Refining an antibody against alkylmercury lyase

The target is an alkylmercury lyase from Actinomycetes, possibly a single domain of the protein. The binding site consists mostly of loops, with a short stretch of helix and a little strand, so it presents exposed backbone alongside nonpolar and charged side chains.

Target sequence: MRIEILTIDGCPNGSAAERAVRHALSELGLETEPAVRVIRTPAEAAATAFAGSPTVLVDGVDAVPGSAPIQDLACRVYRTADGPSGHPSAEMLVPALRAALGS

The binder is an antibody Fv, which starts as: VH: QVQLQQSGPRLVRPSQTLSLTCAISGDSVDSEGDSWSWIRQSPSRGLEWLGRTSYDGKWKNEYAVSVKSRITVNPDTSRNQFTLQLNSVTPEDTALYYCARTDDDKAGGTLGYWGQGTLVTVSS VL: QSALTQPASVSGSPGQSITISCTGTSSDVGIRDTATWYQQHPDKAPKVLLYYVSYRASGVSSRFSGSKSGNTASLTISGLQAEDQADYHCSSWKYKEPLVFGGGTKLTVL

Backbone model:
């Protein structure tokens, strides 16, 4: 299982996304180390499933469905149980992490 | 509650450096997820974001293109404050200056807390 | 000149609804839901009304609502009241300039 956190300069929520990923991994008893990757060009964004900063990829697939990939370097808004946020919640990440385990 | 209190001179001569201080209470300047901004307001330009500083394991500064060559924003954790330095000022830098904090991680850059404002005049 | 375009002024009578527009581009207002609205009374700092296009800040009346269509965010004030007379500013995220503002709109309540 490979976990990537795609960020851009100017969006403040990269660290909060990393904390959410680590929380979700801990809840599942996983010790996978997420990698943070800074996207700097539209070509880099287009080469991934980037859907705005931050995007969490599990094995190259966006962990939080509902947003289309974009080439523009932009911040992302997530609809969480606690309202709108600049990063996903741990609860939103758990389904993608479970699916990657092959359960 | 978070409060931002500004201080600094109200008159600056052309070619000098404009320096303002924003003291923070109810929060820490190095609190992760927050960013600390300077904004100015003038009749001709409206509201204009100038720059910010934030801490996310290390300090990061971002500056508006229009002032990037002349601006510095410095955090001071020991005094729990942050400062604006704007070098080589001209009369076009005359404005009402505000400091502000991003409301929280969820706001994504929304300025939820503002200082009281400091009217700075740049004149001979 | 402002990065985002707002009308310079809008007027309405008590009890009416009014809408203030904020037009940007596909790389700011249009790309994601980052539009924010501020209210500013004379001699006071701006106060957040709405963020993420349509979410009201704590303590903001439900008379204030927001929407977005394409590259234009809109603030609607229903049941207009005298205390709504103020300046209204929109802002949006933009790459490398994470906060860009509109020129502001003066609302007059007649």
């Amino acid at each position: 299982m490979r976990i990537e956190i795609l960020t851009i300069d100017g969006c403040p929520n990269g660290s909060a996304a990393e904390r959410a990923v680590r929380h979700a991994l801990s809840e599942l008893g996983l010790e996978t180390e997420p990698a943070v990757r800074v996207i700097r060009t539209p070509a880099e964004a287009a080469a991934t499933a980037f859907a705005g900063s931050p995007t969490v990829l599990v094995d190259g697939v966006d962990a939080v469905p509902g947003s289309a990939p974009i080439q523009d370097l932009a911040c992302r808004v997530y609809r969480t149980a606690d309202g709108p946020s600049g990063h996903p919640s741990a609860e939103m990440l758990v389904p993608a992490l479970r699916a990657a385990l092959g359960s | 509650q978070v409060q931002l209190q500004q201080s600094g001179p109200r008159l600056v001569r052309p070619s000098q450096t404009l320096s303002l201080t924003c003291a923070i209470s109810g929060d820490s300047v190095d609190s992760e997820g927050d960013s600390w901004s300077w904004i100015r307001q003038s009749p001709s330009r409206g509201l204009e974001w100038l720059g910010r500083t934030s801490y996310d394991g290390k300090w990061k500064n971002e500056y508006a293109v229009s002032v990037k060559s002349r601006i510095t924003v410095n955090p001071d954790t020991s005094r729990n404050q942050f400062t604006l330095q704007l070098n080589s000022v001209t009369p076009e830098d005359t404005a009402l200056y505000y400091c502000a904090r991003t409301d929280d991680d969820k706001a994504g850059g929304t300025l939820g807390y503002w200082g009281q404002g400091t009217l700075v005049t740049v004149s001979s | 000149q402002s990065a985002l375009t707002q009308p310079a002024s809008v007027s309405g009578s008590p009890g009416q609804s009014i809408t203030i527009s904020c037009t940007g581009t596909s790389s700011d207002v249009g790309i994601r839901d980052t539009a924010t609205w501020y209210q500013q009374h004379p001699d006071k700092a701006p106060k957040v009304l709405l963020y993420y296009v349509s979410y009201r800040a704590s303590g903001v009346s439900s008379r204030f609502s927001g929407s977005k269509s394409g590259n234009t965010a809109s603030l609607t004030i229903s049941g207009l009241q005298a205390e709504d007379q103020a300046d209204y500013h929109c802002s949006s995220w933009k790459y490398k300039e994470p906060l860009v503002f509109g020129g502001g709109t003066k609302l007059t309540v007649l």

Residues are numbered sequentially along each chain, not by an antibody scheme. Nothing here is measured: the structures are modelled, and every effect on binding is a computed judgment of the modelled interface.

At the outset, heavy-chain Glu32 forms a salt bridge with target Arg19, while heavy-chain Arg52 and Asp56 hydrogen-bond to the target's Gly10 backbone and Ser15, respectively. Light-chain Tyr51, Tyr52 and Tyr55 gather around target Pro84, and light-chain Trp93 and Tyr95 lie against target Ile8. Each step makes one or more substitutions in the parent, the best design so far.

Scoring light-chain Arg32Ser suggests better binding to the target. In CDR-L1, the arginine hydrogen-bonds to the backbone of target Ala51 and rests on Ile70 and Cys75, whereas serine only grazes Cys75. Lost contacts do not explain a gain, although a long, charged side chain may be costly to hold here. The serine is carried forward.

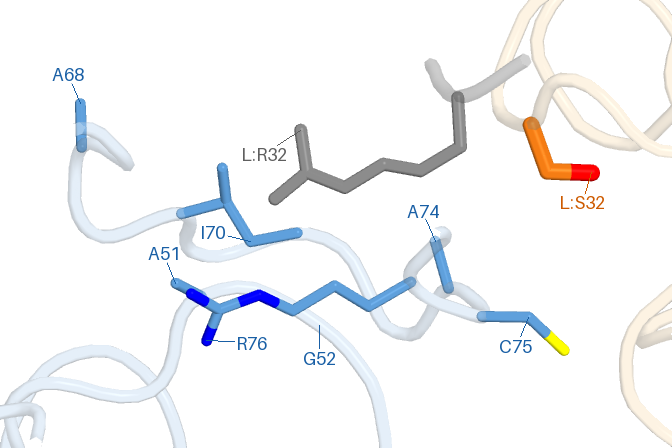
Light-chain Arg32Ser, with the old side chain in gray, the new one in orange, and target residues including Ala51, Ile70 and Cys75 in blue. Only one of the repeated predictions is pictured each time, with dashes for its possible hydrogen bonds; only those that persist from model to model count as bonds in the text.

The variant with light-chain Tyr52Ile, Trp93Tyr and Tyr95Asp is likely to bind far less avidly than the parent. In the parent, Tyr52 of CDR-L2 covers target Val77, Pro84 and Ser85, while Trp93 and Tyr95 of CDR-L3 share target Ile8 and Leu73. The variant cannot be placed reliably on the target. Reduced aromatic surface is a plausible cause, but no single substitution can be blamed, and the parent stays.

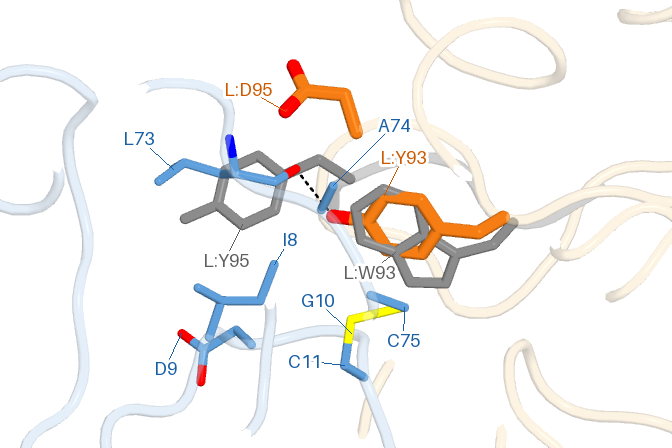
Light-chain Trp93Tyr and Tyr95Asp with target Ile8, Gly10, Cys11 and Leu73.

Against the target, heavy-chain Gly109Asp with light-chain Thr34Tyr and Tyr52Phe makes for a far better predicted binder. In CDR-L1, where threonine has no stable contact, Tyr34 lies against target Pro12, Cys75, Arg76 and Val77 and hydrogen-bonds to Asn13 and the Arg76 backbone. Light-chain Phe52 keeps the ring's packing but gives up a hydrogen bond to the target's Gly86 backbone.

In CDR-H3, Asp109 gains contact with target Pro12. Heavy-chain Lys106 now meets target Ser85 and bonds backbone to backbone with Gly86, while heavy-chain Asp104 loses its backbone bond to target Asn13. The substitutions share the credit, and all three enter the parent.

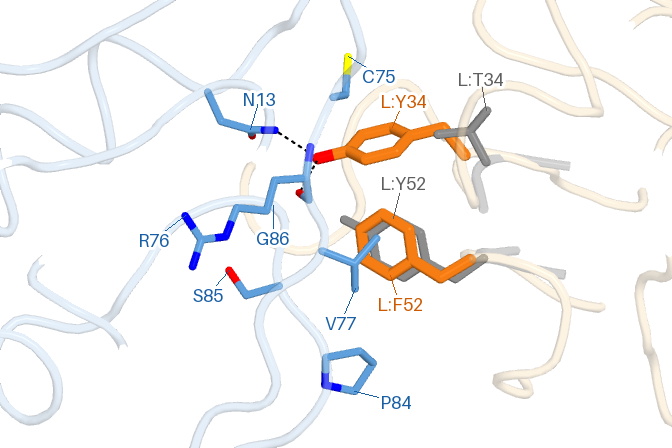
Light-chain Tyr52Phe and Thr34Tyr with target Asn13, Arg76, Val77 and Pro84.

Scoring light-chain Trp93Phe suggests much poorer binding. Phenylalanine still meets target Ile8, Gly10, Cys11 and Cys75, but no longer reaches Leu73 or Ala74, and it has no ring NH to donate to the Gly10 backbone. Heavy-chain Lys106 also slips off target Ser85. These losses may account for the result in this background, and the substitution is set aside.

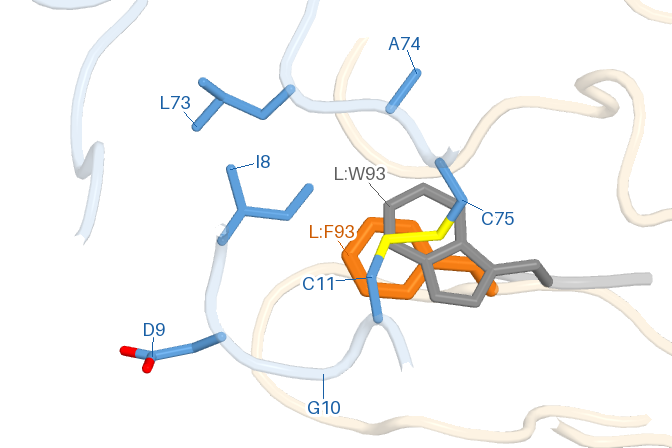
Light-chain Trp93Phe with target Ile8, Gly10, Leu73 and Ala74.

The light-chain Phe52His variant is expected to bind far less avidly than the parent. Histidine holds on to target Pro84 but loses Val77 and Ser85. A smaller, more polar ring probably covers this largely nonpolar patch less well, and phenylalanine stays.

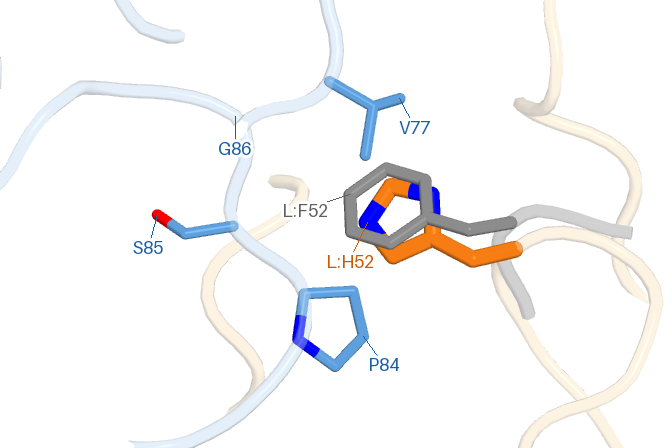
Light-chain Phe52His with target Val77, Pro84 and Ser85.

Light-chain Tyr34Asn makes for a much worse binder in the prediction. Tyrosine spans the target loops carrying Asn13 and Arg76, whereas asparagine only brushes target Cys75. An amide can form hydrogen bonds, but this one seems too short to reach the same partners. The parent is unchanged.

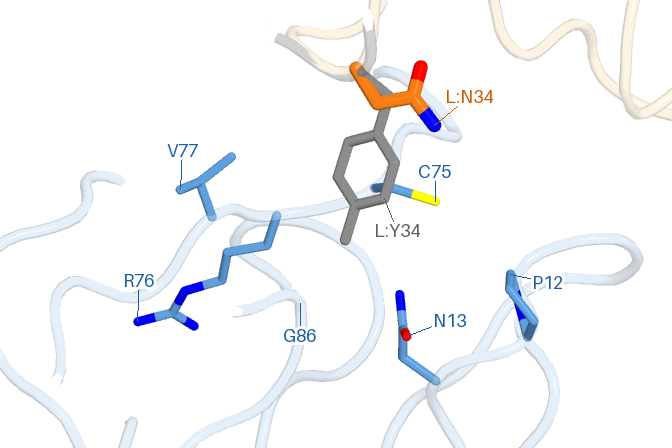
Light-chain Tyr34Asn with target Pro12, Asn13, Cys75 and Arg76.

Scoring light-chain Pro98Asp suggests poorer binding. This CDR-L3 proline sits against target Gly10, which aspartate hardly reaches. Light-chain Ser32 gains a hydrogen bond to the target's Cys75 backbone, but heavy-chain Glu32 loses its salt bridge to target Arg19, and light-chain Trp93 leaves target Ala74. Proline's rigidity may help position the wider interface, and it is retained.

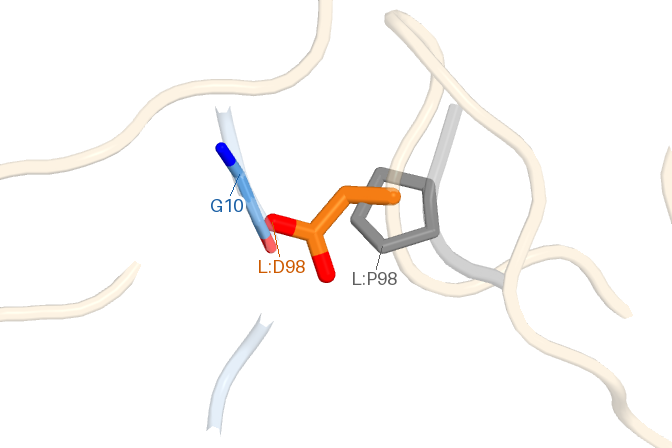
Light-chain Pro98Asp with target Gly10.

The variant with heavy-chain Gly108Trp and light-chain Tyr34Ile is predicted to bind far less avidly than the parent. Despite its bulk, the CDR-H3 tryptophan only skims target Pro12 and Asn13, as glycine does. Isoleucine trades the tyrosine's network for a faint contact with target Val77. Heavy-chain Lys106 also releases target Ser85 and Gly86, and light-chain Trp93 leaves target Cys11. Either substitution could contribute, and neither is kept.

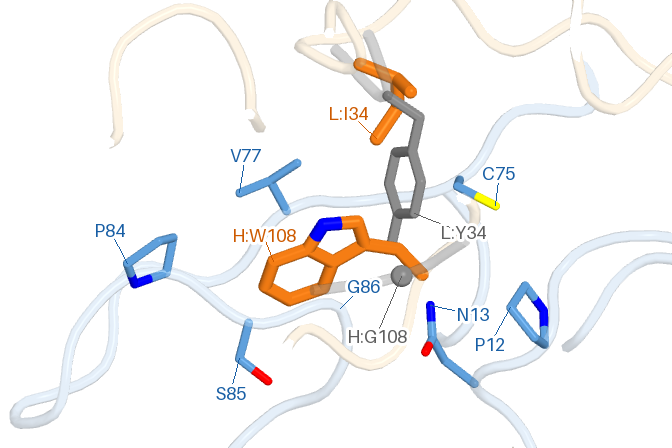
Light-chain Tyr34Ile and heavy-chain Gly108Trp with target Pro12, Asn13 and Val77.

Against the target, light-chain Phe52Tyr makes for a worse predicted binder. The ring packs as before and the hydrogen bond to the target's Gly86 backbone returns, but heavy-chain Lys106 loses its own bond to Gly86. The two may compete for this stretch of backbone, so an added hydrogen bond need not be a net gain. Phenylalanine remains.

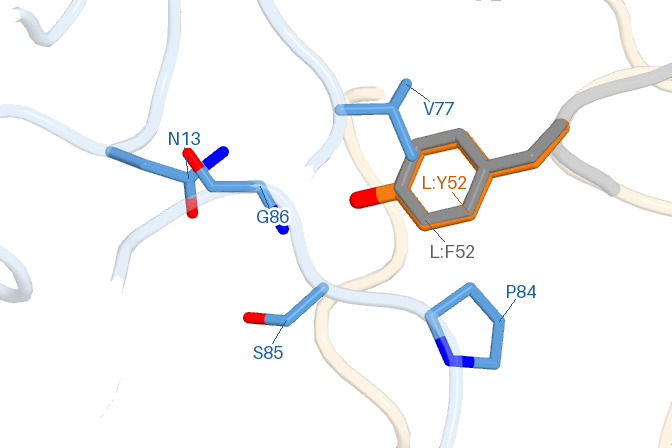
Light-chain Phe52Tyr with target Val77, Pro84, Ser85 and Gly86.

Scoring heavy-chain Lys106Gln and Asp109Ser with light-chain Ser32Tyr suggests much poorer binding. In the parent, the two CDR-H3 residues engage target Ser85, Gly86 and Pro12, while the light-chain serine lightly touches target Ala74 and Cys75. The variant yields no dependable binding geometry, so contacts cannot identify the cause. The parent stands.

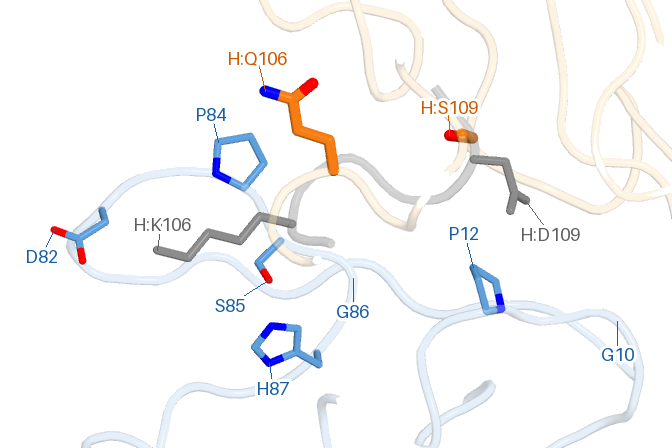
Heavy-chain Lys106Gln and Asp109Ser with target Pro12, Ser85 and Gly86.

The variant with heavy-chain Gly108Tyr and light-chain Tyr34Thr is expected to bind far less avidly than the parent. Unlike glycine, the new tyrosine settles on target Gly10, Cys11, Pro12 and Cys75 and hydrogen-bonds to the Gly10 backbone. However, threonine scarcely meets target Cys75, and light-chain Trp93 loses its packing on target Gly10 and Cys11. A ring supplied by the heavy chain apparently cannot make up for these losses, and the pair is dropped.

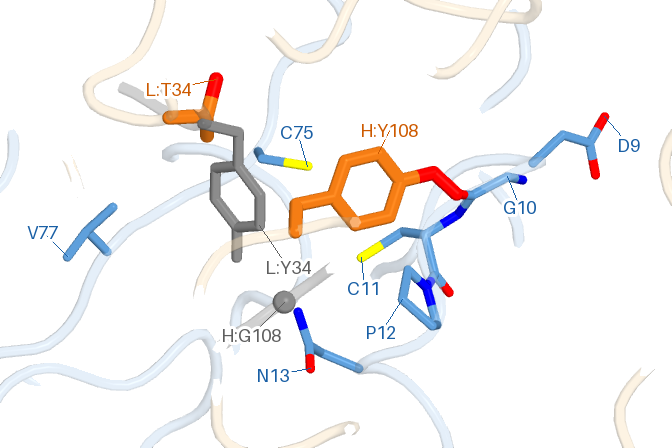
Light-chain Tyr34Thr and heavy-chain Gly108Tyr with target Gly10, Cys11, Pro12 and Cys75.

Heavy-chain Asp105Asn with light-chain Trp93Phe makes for a better predicted binder. Phenylalanine again gives up target Leu73, Ala74 and the Gly10 hydrogen bond, and light-chain Ile31 leaves target Asp72 and Ala74. Neither aspartate nor asparagine at this CDR-H3 position contacts the target consistently, so the contacts do not explain the gain. Because Trp93Phe alone fares much worse on the same parent, removing the charge seems to help indirectly, at least alongside phenylalanine. Both substitutions are carried forward.

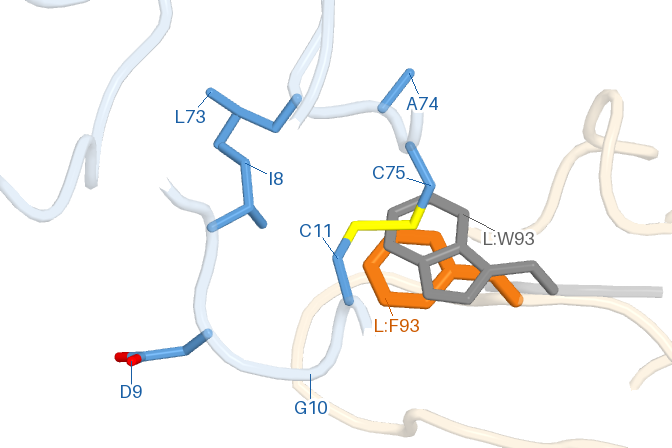
Light-chain Trp93Phe with target Ile8, Gly10, Cys11 and Cys75.

Scoring heavy-chain Lys106Leu with light-chain Tyr34Leu and Pro98Thr suggests much poorer binding. Heavy-chain Leu106 loses target Ser85 and Gly86. Light-chain Leu34 rests on target Cys75 and Val77 without the tyrosine's hydrogen bonds, and light-chain Thr98 only grazes target Gly10. Heavy-chain Ala107 also loses its backbone bond to target Asn13. Gains elsewhere, including a bond from heavy-chain Glu62 to the target's Gly10 backbone, appear not to compensate, and the parent stays.

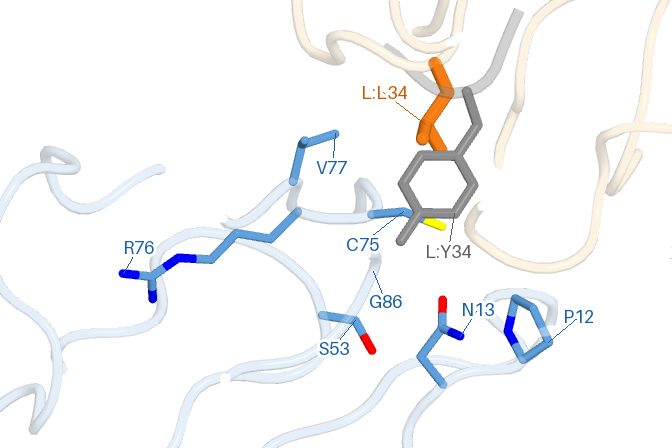
Light-chain Tyr34Leu with target Asn13, Cys75, Arg76 and Val77.

The light-chain Lys94Ala variant is predicted to bind more avidly than the parent. Neither side chain makes a lasting target contact from this CDR-L3 position, so the effect is presumably indirect. Heavy-chain Asp109 and light-chain Ile31 regain packing on target Pro12 and Asp72, respectively, although heavy-chain Asp56 comes near the like charge of target Glu18. Alanine joins the parent.

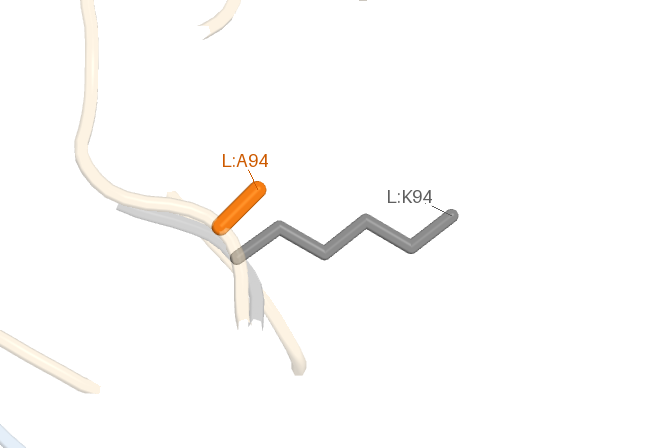
Light-chain Lys94Ala, with no target residue near enough to be drawn.

Against the target, heavy-chain Asp109Leu is computed to make a far worse binder. Both side chains rest on target Pro12, light-chain Phe93 gains contact with target Ile8, and heavy-chain Asp56 moves away from target Glu18. None of this explains the drop. Aspartate's charge or shape may support the CDR-H3 loop, and it is kept.

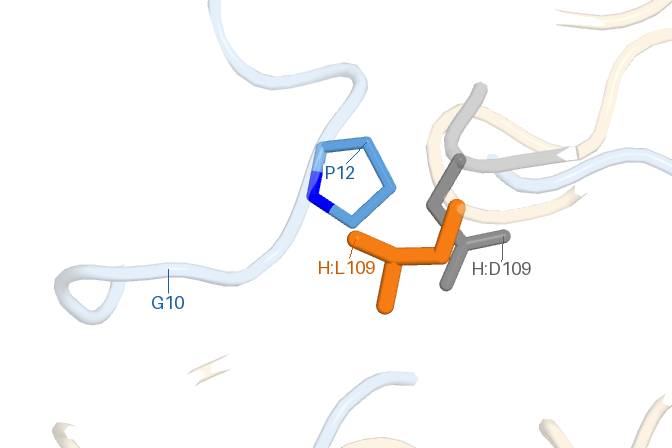
Heavy-chain Asp109Leu with target Gly10 and Pro12.

Scoring light-chain Tyr34Thr suggests poorer binding. Returning to the starting threonine removes the ring's packing and the hydrogen bonds to target Asn13 and Arg76, leaving a glancing contact with Cys75. The changes elsewhere match those of the previous step. Made alone, this reversal supports a contribution from the tyrosine itself, which stays.

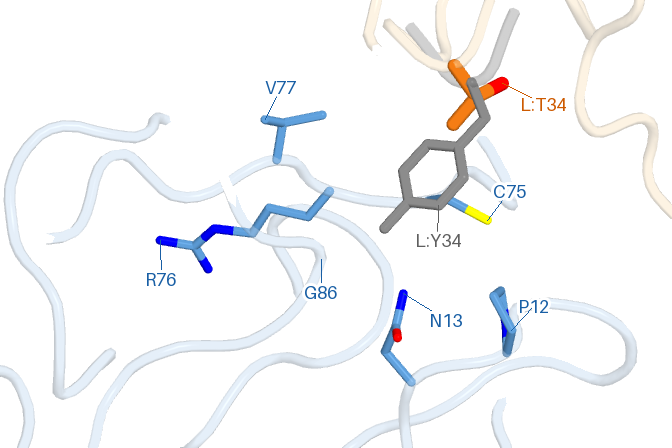
Light-chain Tyr34Thr with target Pro12, Asn13, Cys75 and Arg76.

The light-chain Phe52Pro variant is expected to bind far less avidly than the parent. Proline keeps target Val77 and Pro84 but loses Ser85. Heavy-chain Ala107 moves onto target Pro84 and Ser85, while heavy-chain Lys106 loses target Ser85 and Gly86. The phenyl ring may therefore help position CDR-H3 as well as cover the target, and it is retained.

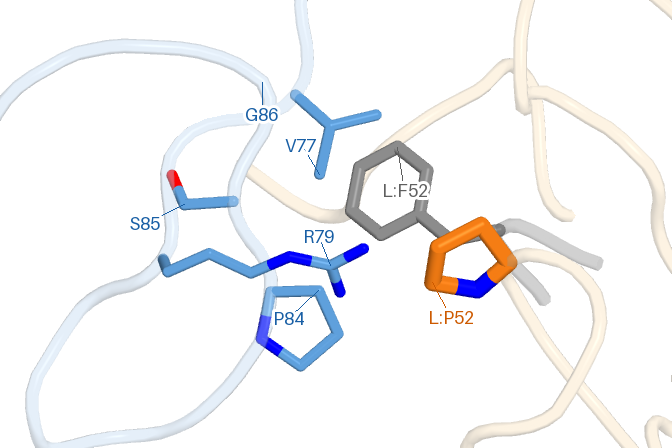
Light-chain Phe52Pro with target Val77, Pro84, Ser85 and Gly86.

The best design carries heavy-chain Asp105Asn and Gly109Asp with light-chain Arg32Ser, Thr34Tyr, Tyr52Phe, Trp93Phe and Lys94Ala. It is predicted to bind far better than the starting antibody, and its interface is modelled with confidence.

Final sequence: VH: QVQLQQSGPRLVRPSQTLSLTCAISGDSVDSEGDSWSWIRQSPSRGLEWLGRTSYDGKWKNEYAVSVKSRITVNPDTSRNQFTLQLNSVTPEDTALYYCARTDDNKAGDTLGYWGQGTLVTVSS VL: QSALTQPASVSGSPGQSITISCTGTSSDVGISDYATWYQQHPDKAPKVLLYFVSYRASGVSSRFSGSKSGNTASLTISGLQAEDQADYHCSSFAYKEPLVFGGGTKLTVL

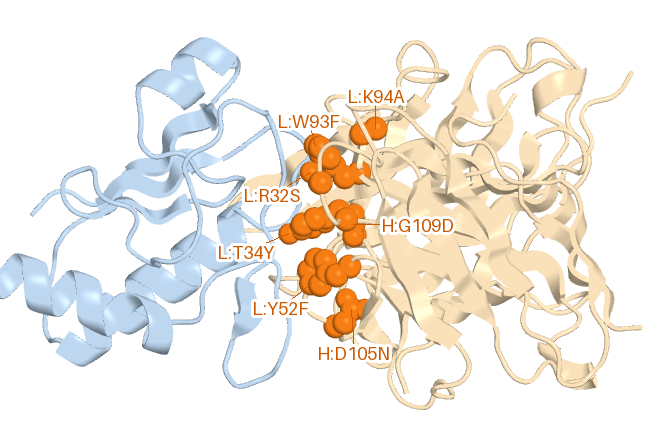
The whole final complex, with the target in pale blue, the binder in pale orange, and side chains that differ from the start as orange spheres.

The predictions favor light-chain aromatic rings laid across the target's loops. At light-chain position 34 they favor tyrosine, which combines packing with hydrogen bonds to target Asn13 and the Arg76 backbone. At light-chain position 52 they favor phenylalanine, which covers target Val77, Pro84 and Ser85 while heavy-chain Lys106 pairs with target Gly86. Around target Gly10 and Pro12, they favor light-chain Pro98, heavy-chain Asp109 and a ring at light-chain position 93, where phenylalanine comes out ahead only alongside heavy-chain Asn105. Small residues are preferred to the original long, basic ones at light-chain positions 32 and 94. The best design also retains acidic heavy-chain Glu32 and Asp56 against target Arg19, though neither is varied.

The changes to avoid, by these predictions, are shorter, nonaromatic side chains at light-chain position 34, tyrosine, histidine or proline at light-chain position 52, aspartate at light-chain position 98, and leucine at heavy-chain position 109. Nor is a large ring at heavy-chain position 108 expected to stand in for light-chain Tyr34.